# A nanobody against the pyocin activator PrtN

The starting design was a nanobody (VHH) that sat with its framework face and third binding loop against helices and neighbouring loops of a pyocin activator PrtN family protein from Pseudomonadota.

Target sequence: MSISLREAFLDAILDGTLGKGLLVTRQEVIALFPGFSENYKKVFLSNSEMSTATHSPTYKKFTQRVSDGIYRVHPQVLVERLSEREQQLAG

Starting nanobody: QLQLVESGGGLVQAGGSLRLSCTASGSADFMGWFRQGPGKEREFVAVISTSDGTTYYVDSVKGRFTISRDNAKNTLYLQMNSLKSEDTAVYYCAALGRIDGVSRLYWGKGTRVTVSS

Structure prediction before any mutation:
């Protein structure tokens, strides 16, 4: 089974191949994940955007738009993904 | 290996203030604070990106807590004002470090904050 774009995206940030700190761009997502449809990649960051009424992410809503095409990823989902990866390695 | 050493925890009256410190032995992409209260899961409190200074806070502390960093001392701070009993927790410093191209999340040992009413 292939991993989801969400998992691939978070892993790329953690592995240092995507983004700068917590900032990522739509163009980076489009460029880095050839196994996913262009339409899905184009809207992934915006479809994952948190409500402006909260600073708490959910599984599906964990980005914040900073400017056109530039998003910040909430650190909580990175911590959660790293914990998942560590648990999988421990087996 | 990234080492994190916290200090500044203690007992404080509700409405009071504390300042937590965390000194890191190396560079990190971001640093932050998490906490675990009695009978609760560990929760995110605040983070600062070391490259651009962007901050995030959990909703329950926004306006009361301020995260900051002294780049020269490689030290992370959490200024906690208007403390409430629900802020009672062990506070952990966390950092996302990179060793040999692999990201790892590093944790300090924690510092206890007790807020009495």

The binder's Phe30, Phe34, Phe44, Val47, Tyr56 and Leu105 covered the target's surface from Arg72 to Leu82, while its Leu96, Arg98 and Ser103 gathered around target Leu14. Numbering runs sequentially along each chain rather than following an antibody scheme. All structures and binding outcomes here came from computational prediction, and none was measured.

## Around target Leu14, Pro75 and Arg72

The first variant put tryptophan in place of Arg98 and scored below the starting design. The arginine, in the third loop, had hydrogen-bonded to the backbone of target Leu14 and Asp15. With tryptophan the complex could not be modelled reliably, so a poor fit for the bulky ring is only a guess.

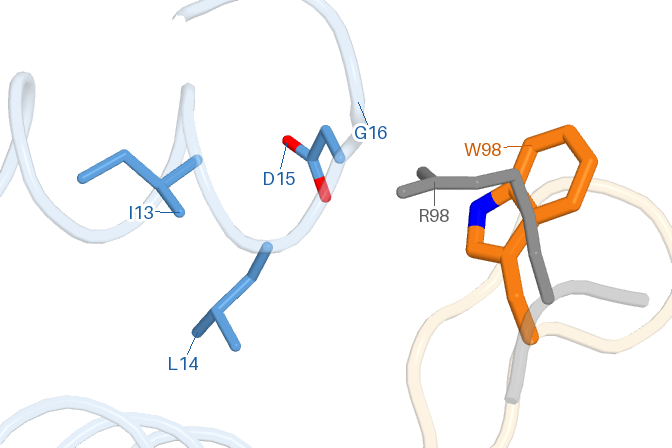
Tryptophan (orange) in place of the binder's Arg98 (gray), beside target Ile13, Leu14, Asp15 and Gly16 (blue). In every panel, a dashed line is a polar contact in that particular model; a bond that most other predictions lack is treated as absent in the text.

Tryptophan in place of Phe30 also scored below the start. The phenylalanine had rested on target Pro75, and the variant had no dependable placement. The larger ring may have needed more room than this spot offered.

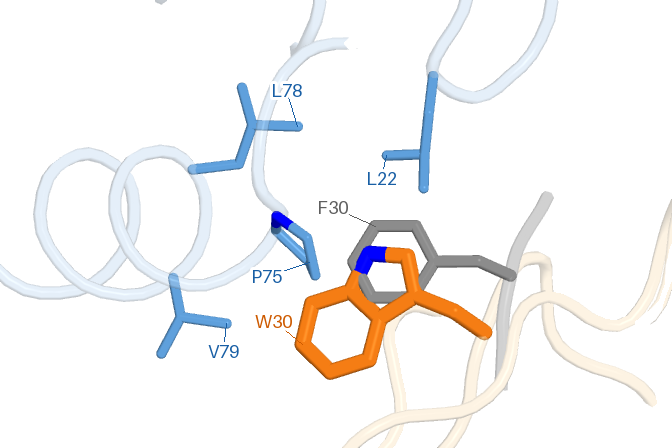
Tryptophan in place of Phe30, near target Leu22, Pro75, Leu78 and Val79.

Combining valine in place of Asp52 with tyrosine in place of Arg98 gave a variant that scored below the start. The binder's Asp52 had made no steady contact, whereas Arg98 had bonded to the target backbone. The new complex was too uncertain to show which substitution mattered.

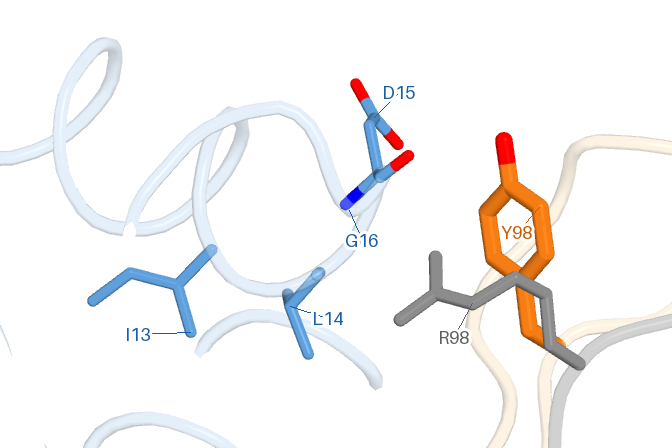
Tyrosine in place of Arg98, overlaid on the earlier pose beside target Ile13 through Gly16.

With isoleucine in place of the binder's Thr54, the design scored about level with the start, which remained the parent sequence. Both side chains leaned on target Arg72, suggesting that the threonine hydroxyl contributed little in this pose.

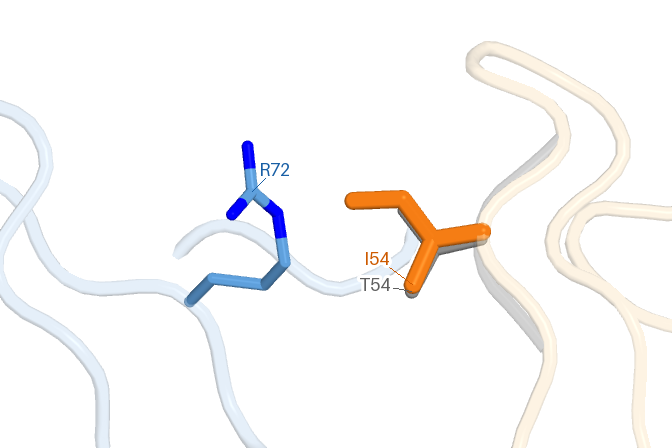
Isoleucine in place of Thr54 beside target Arg72, with the old binder overlaid on the new pose.

## The hydrophobic patch by target Leu22 and Leu78

The next variant carried arginine in place of Asp29, arginine in place of Ser51, tryptophan in place of Tyr56 and phenylalanine in place of Leu96. It scored far above the start and became the parent sequence.

The binder shifted on the target. Its Arg29, unlike the aspartate, found steady partners, hydrogen-bonding to the backbone of target Ile13 and touching Gly16, while its position 51 stayed unengaged. Trp56 gave up the tyrosine's hydrogen bond to target Gln64 but spread onto Leu22 and Val73. Where Leu96 had met target Leu14, Phe96 lay against target Leu78, Val79 and Leu82, a greasy helix face well suited to an aromatic ring. No single substitution could be credited.

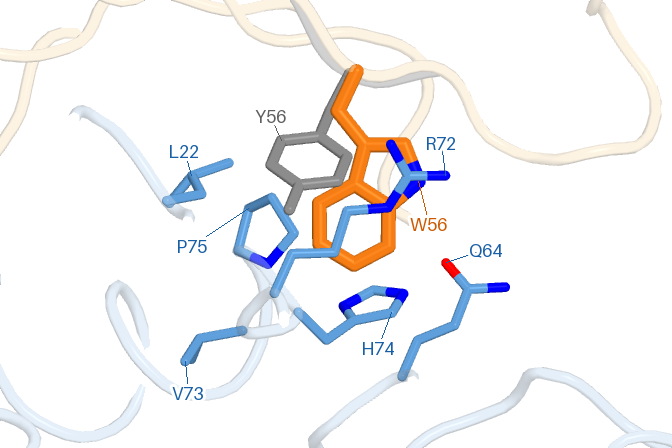
Tryptophan in place of Tyr56 among target Leu22, Gln64 and Arg72 through Pro75, with the old binder overlaid on the new pose.

Tyrosine in place of Phe30 scored above this new parent and was kept. The ring retained its contacts with target Ile13, Gly21 and Leu22, reached Leu78 and gained a hydrogen bond to the Gly21 backbone, although binder Phe96 lost touch with target Leu82. The hydroxyl probably supplied a polar anchor without spoiling the ring's fit.

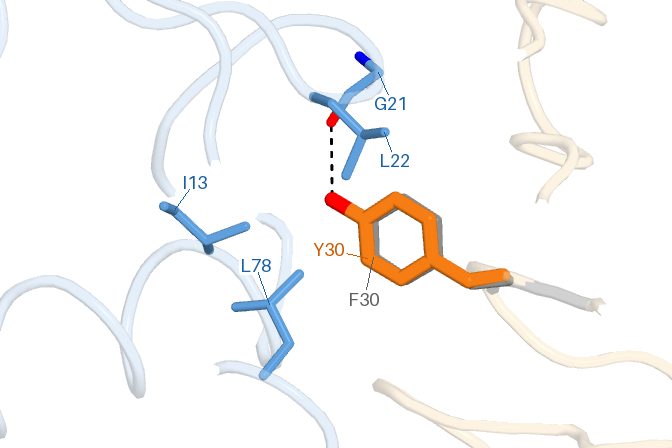
Tyrosine in place of Phe30, with target Ile13, Gly21, Leu22 and Leu78.

## The polar rim at target Asp15 and Lys20

A variant with tyrosine in place of Ser103 scored below the parent sequence. Serine had hydrogen-bonded to target Asp15 and the Leu14 backbone. Tyrosine kept the Asp15 bond and reached target Asp11, Leu82 and Arg85, but lost the backbone bond, and the binder's Arg29 and Arg98 also lost bonds to the target backbone. The added surface apparently did not repay those losses.

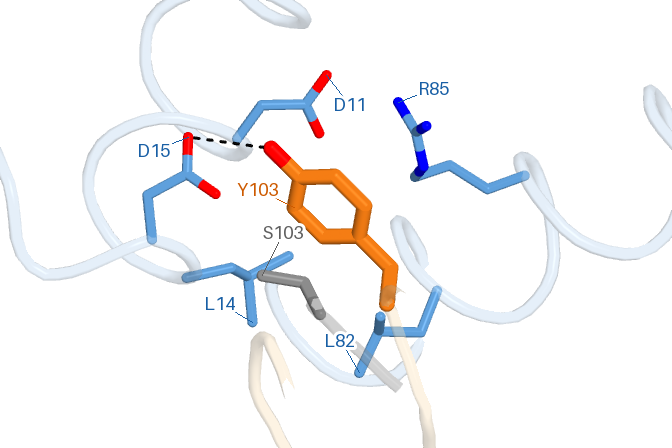
Tyrosine in place of Ser103, among target Asp11, Leu14, Asp15, Leu82 and Arg85.

Tyrosine in place of Arg98, now on its own, scored about the same as the parent and was not carried forward. The hydrogen bond to the backbone of target Asp15 disappeared, but tyrosine still lay against that residue and preserved the main-chain bond to target Leu14. Such a bond needs no particular side chain, which may explain the tolerance, although tryptophan had fared worse in the starting design.

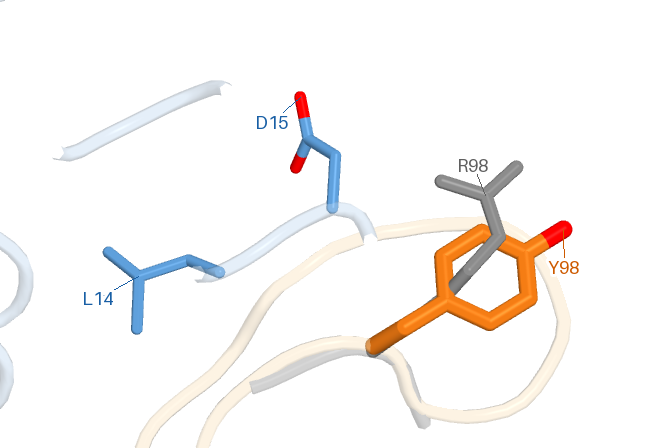
Tyrosine in place of Arg98, beside target Leu14 and Asp15.

With asparagine in place of Asp52, the design scored below the parent sequence. Aspartate had only grazed target Lys20 and Gly21, whereas asparagine hydrogen-bonded to the Lys20 backbone, and further contacts appeared elsewhere. These gains do not explain the result, though removing a negative charge near the lysine might.

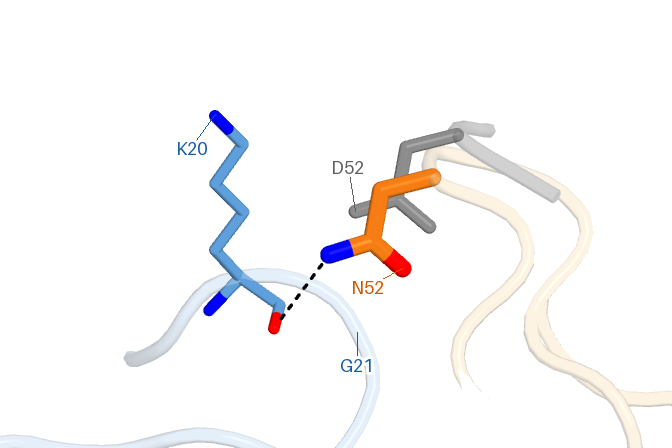
Asparagine in place of Asp52, next to target Lys20 and Gly21.

Another variant combined serine in place of Arg29, glycine in place of Asp52, tyrosine in place of Trp56 and tyrosine in place of Ser103. It scored far below the parent. Ser29 lost the arginine's hold on target Ile13 and Gly16, Gly52 made no lasting contact, and Tyr56 no longer covered target Val73 and His74. Tyr103 again forfeited the bond to the target's Leu14 backbone. That substitution had already hurt alone, but the larger drop could not be apportioned.

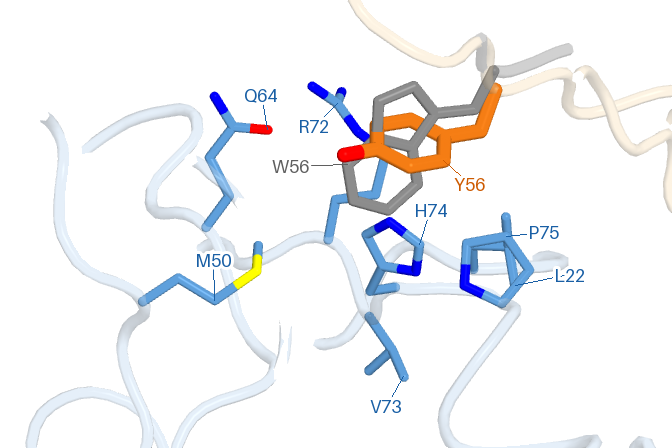
Tyrosine in place of Trp56, with target Leu22, Met50, Gln64 and Arg72 through Pro75.

## Along the helix from target Pro75 to Arg85

Lysine in place of Phe96 scored far below the parent sequence. The ring had sat against target Leu78 and Val79, and no trustworthy complex emerged with lysine. Burying a charge against those nonpolar side chains would probably be costly.

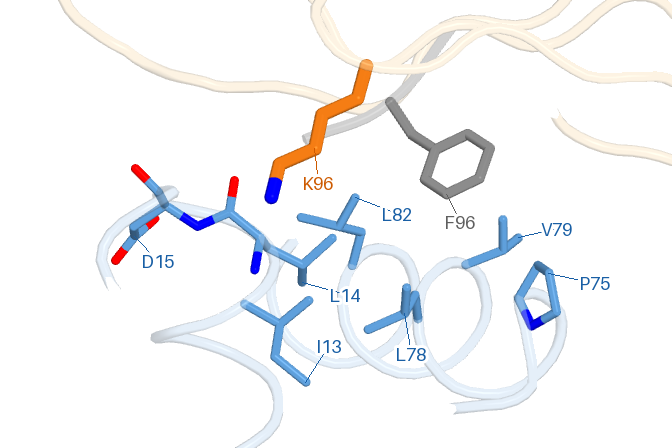
Lysine in place of Phe96, overlaid on the earlier pose near target Leu14, Leu78, Val79 and Leu82.

The variant with valine in place of Tyr30 also scored far below the parent. Valine touched only target Leu22, abandoning Ile13, Leu78 and the Gly21 hydrogen bond, and binder Arg98 lost its main-chain bond to target Leu14. Valine seemed too short to span this site.

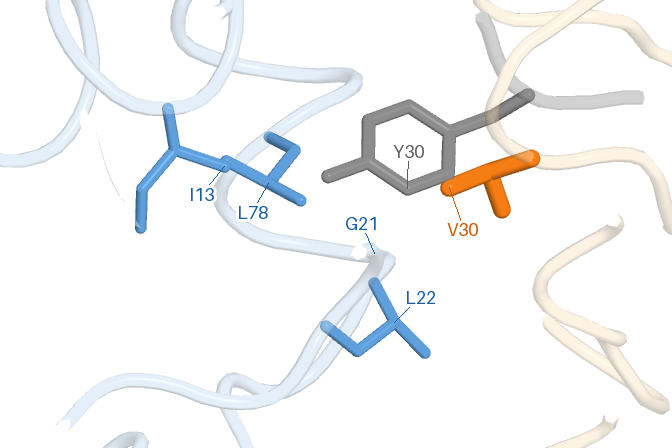
Valine in place of Tyr30, with target Ile13, Gly21, Leu22 and Leu78.

With glutamate in place of Val47, the design scored far below the parent sequence. This framework valine had rested against target Pro75, and the variant could not be placed with confidence. A proline ring offers a carboxylate nothing to replace its lost water, a likely reason for the drop.

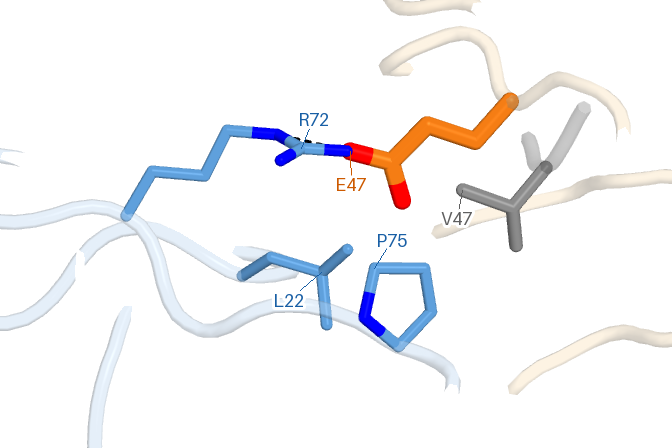
Glutamate in place of Val47, overlaid on the earlier pose near target Leu22, Arg72 and Pro75.

Histidine in place of Ser103 likewise scored far below the parent. It hydrogen-bonded to target Asp15 and Arg85 but, like tyrosine, lost the bond to the Leu14 backbone. Binder Tyr30 also slipped off target Leu78, and binder Asp59 lost its bond to target His55. A ring here appeared to unsettle the wider interface.

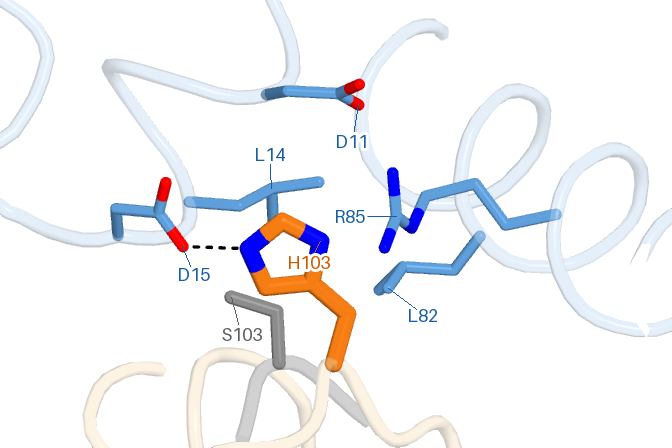
Histidine in place of Ser103, among target Asp11, Leu14, Asp15, Leu82 and Arg85.

## The second binding loop and target Leu22

Serine in place of the binder's Thr54 scored above the parent sequence and was carried forward. Threonine had by then only brushed target Gly21, whereas serine settled against target Leu22. Dropping the methyl branch may have let the loop sit closer, consistent with branched isoleucine having brought no gain earlier.

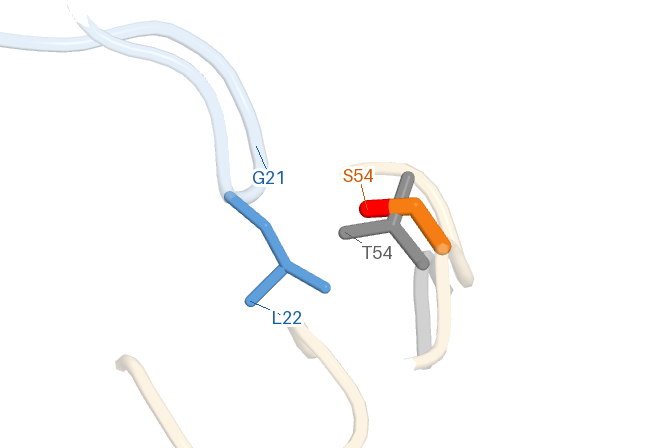
Serine in place of Thr54, beside target Gly21 and Leu22.

Serine in place of Arg51 together with tyrosine in place of Trp56 scored above that parent, and both reversions were kept. Binder position 51 had no steady contact either way. Tyr56 gave up target Val73 and His74 but kept Arg72 and Pro75, touched Leu22 and regained the hydrogen bond to Gln64. That bond is a plausible contributor, though neither substitution was tested alone.

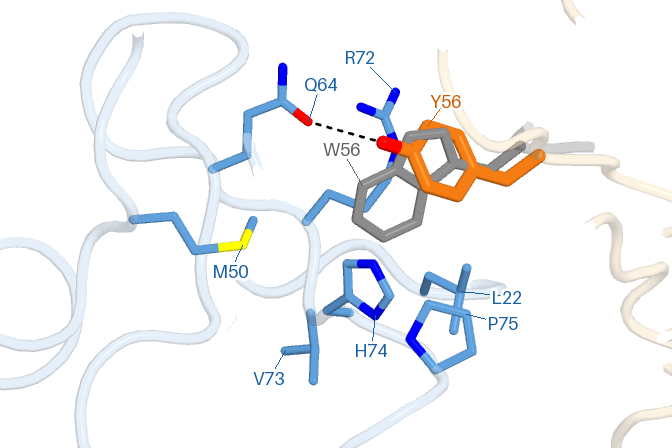
Tyrosine in place of Trp56, among target Leu22, Met50, Gln64 and Arg72 through Pro75.

## The interface as a whole

That variant was the best overall and scored far above the start in predicted binding. It retained arginine in place of Asp29, tyrosine in place of Phe30, serine in place of Thr54 and phenylalanine in place of Leu96.

Final nanobody: QLQLVESGGGLVQAGGSLRLSCTASGSARYMGWFRQGPGKEREFVAVISTSDGSTYYVDSVKGRFTISRDNAKNTLYLQMNSLKSEDTAVYYCAAFGRIDGVSRLYWGKGTRVTVSS

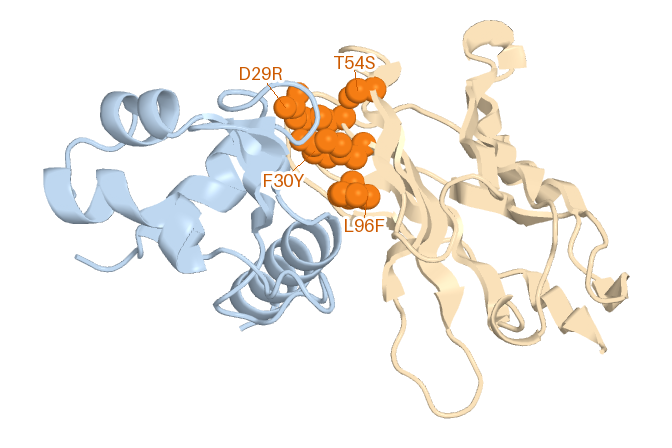
The final complex, with the target pale blue, the binder pale orange and the side chains that differ from the start as orange spheres.

The predictions favored a nonpolar binder face against the target's Pro75 to Leu82 helix, built from Phe34, Phe44, Phe96, Leu105 and Trp107, with valine retained at binder position 47. At position 30 they favored tyrosine, which both reached target Leu78 and bonded to the Gly21 backbone. Around this core, the preferred design made hydrogen bonds from binder Arg29, Arg98 and Ser103 to the target backbone at Ile13 and Leu14, from Tyr56 to target Gln64 and from Asp59 to target His55.

Elsewhere on the binder, the predictions favored small serines at 54 and 103 and aspartate at 52, and tolerated tyrosine at 98. They disfavored lysine at 96, glutamate at 47, tryptophan at 30 or 98, valine at 30 and rings at 103, even when those rings touched more of the target.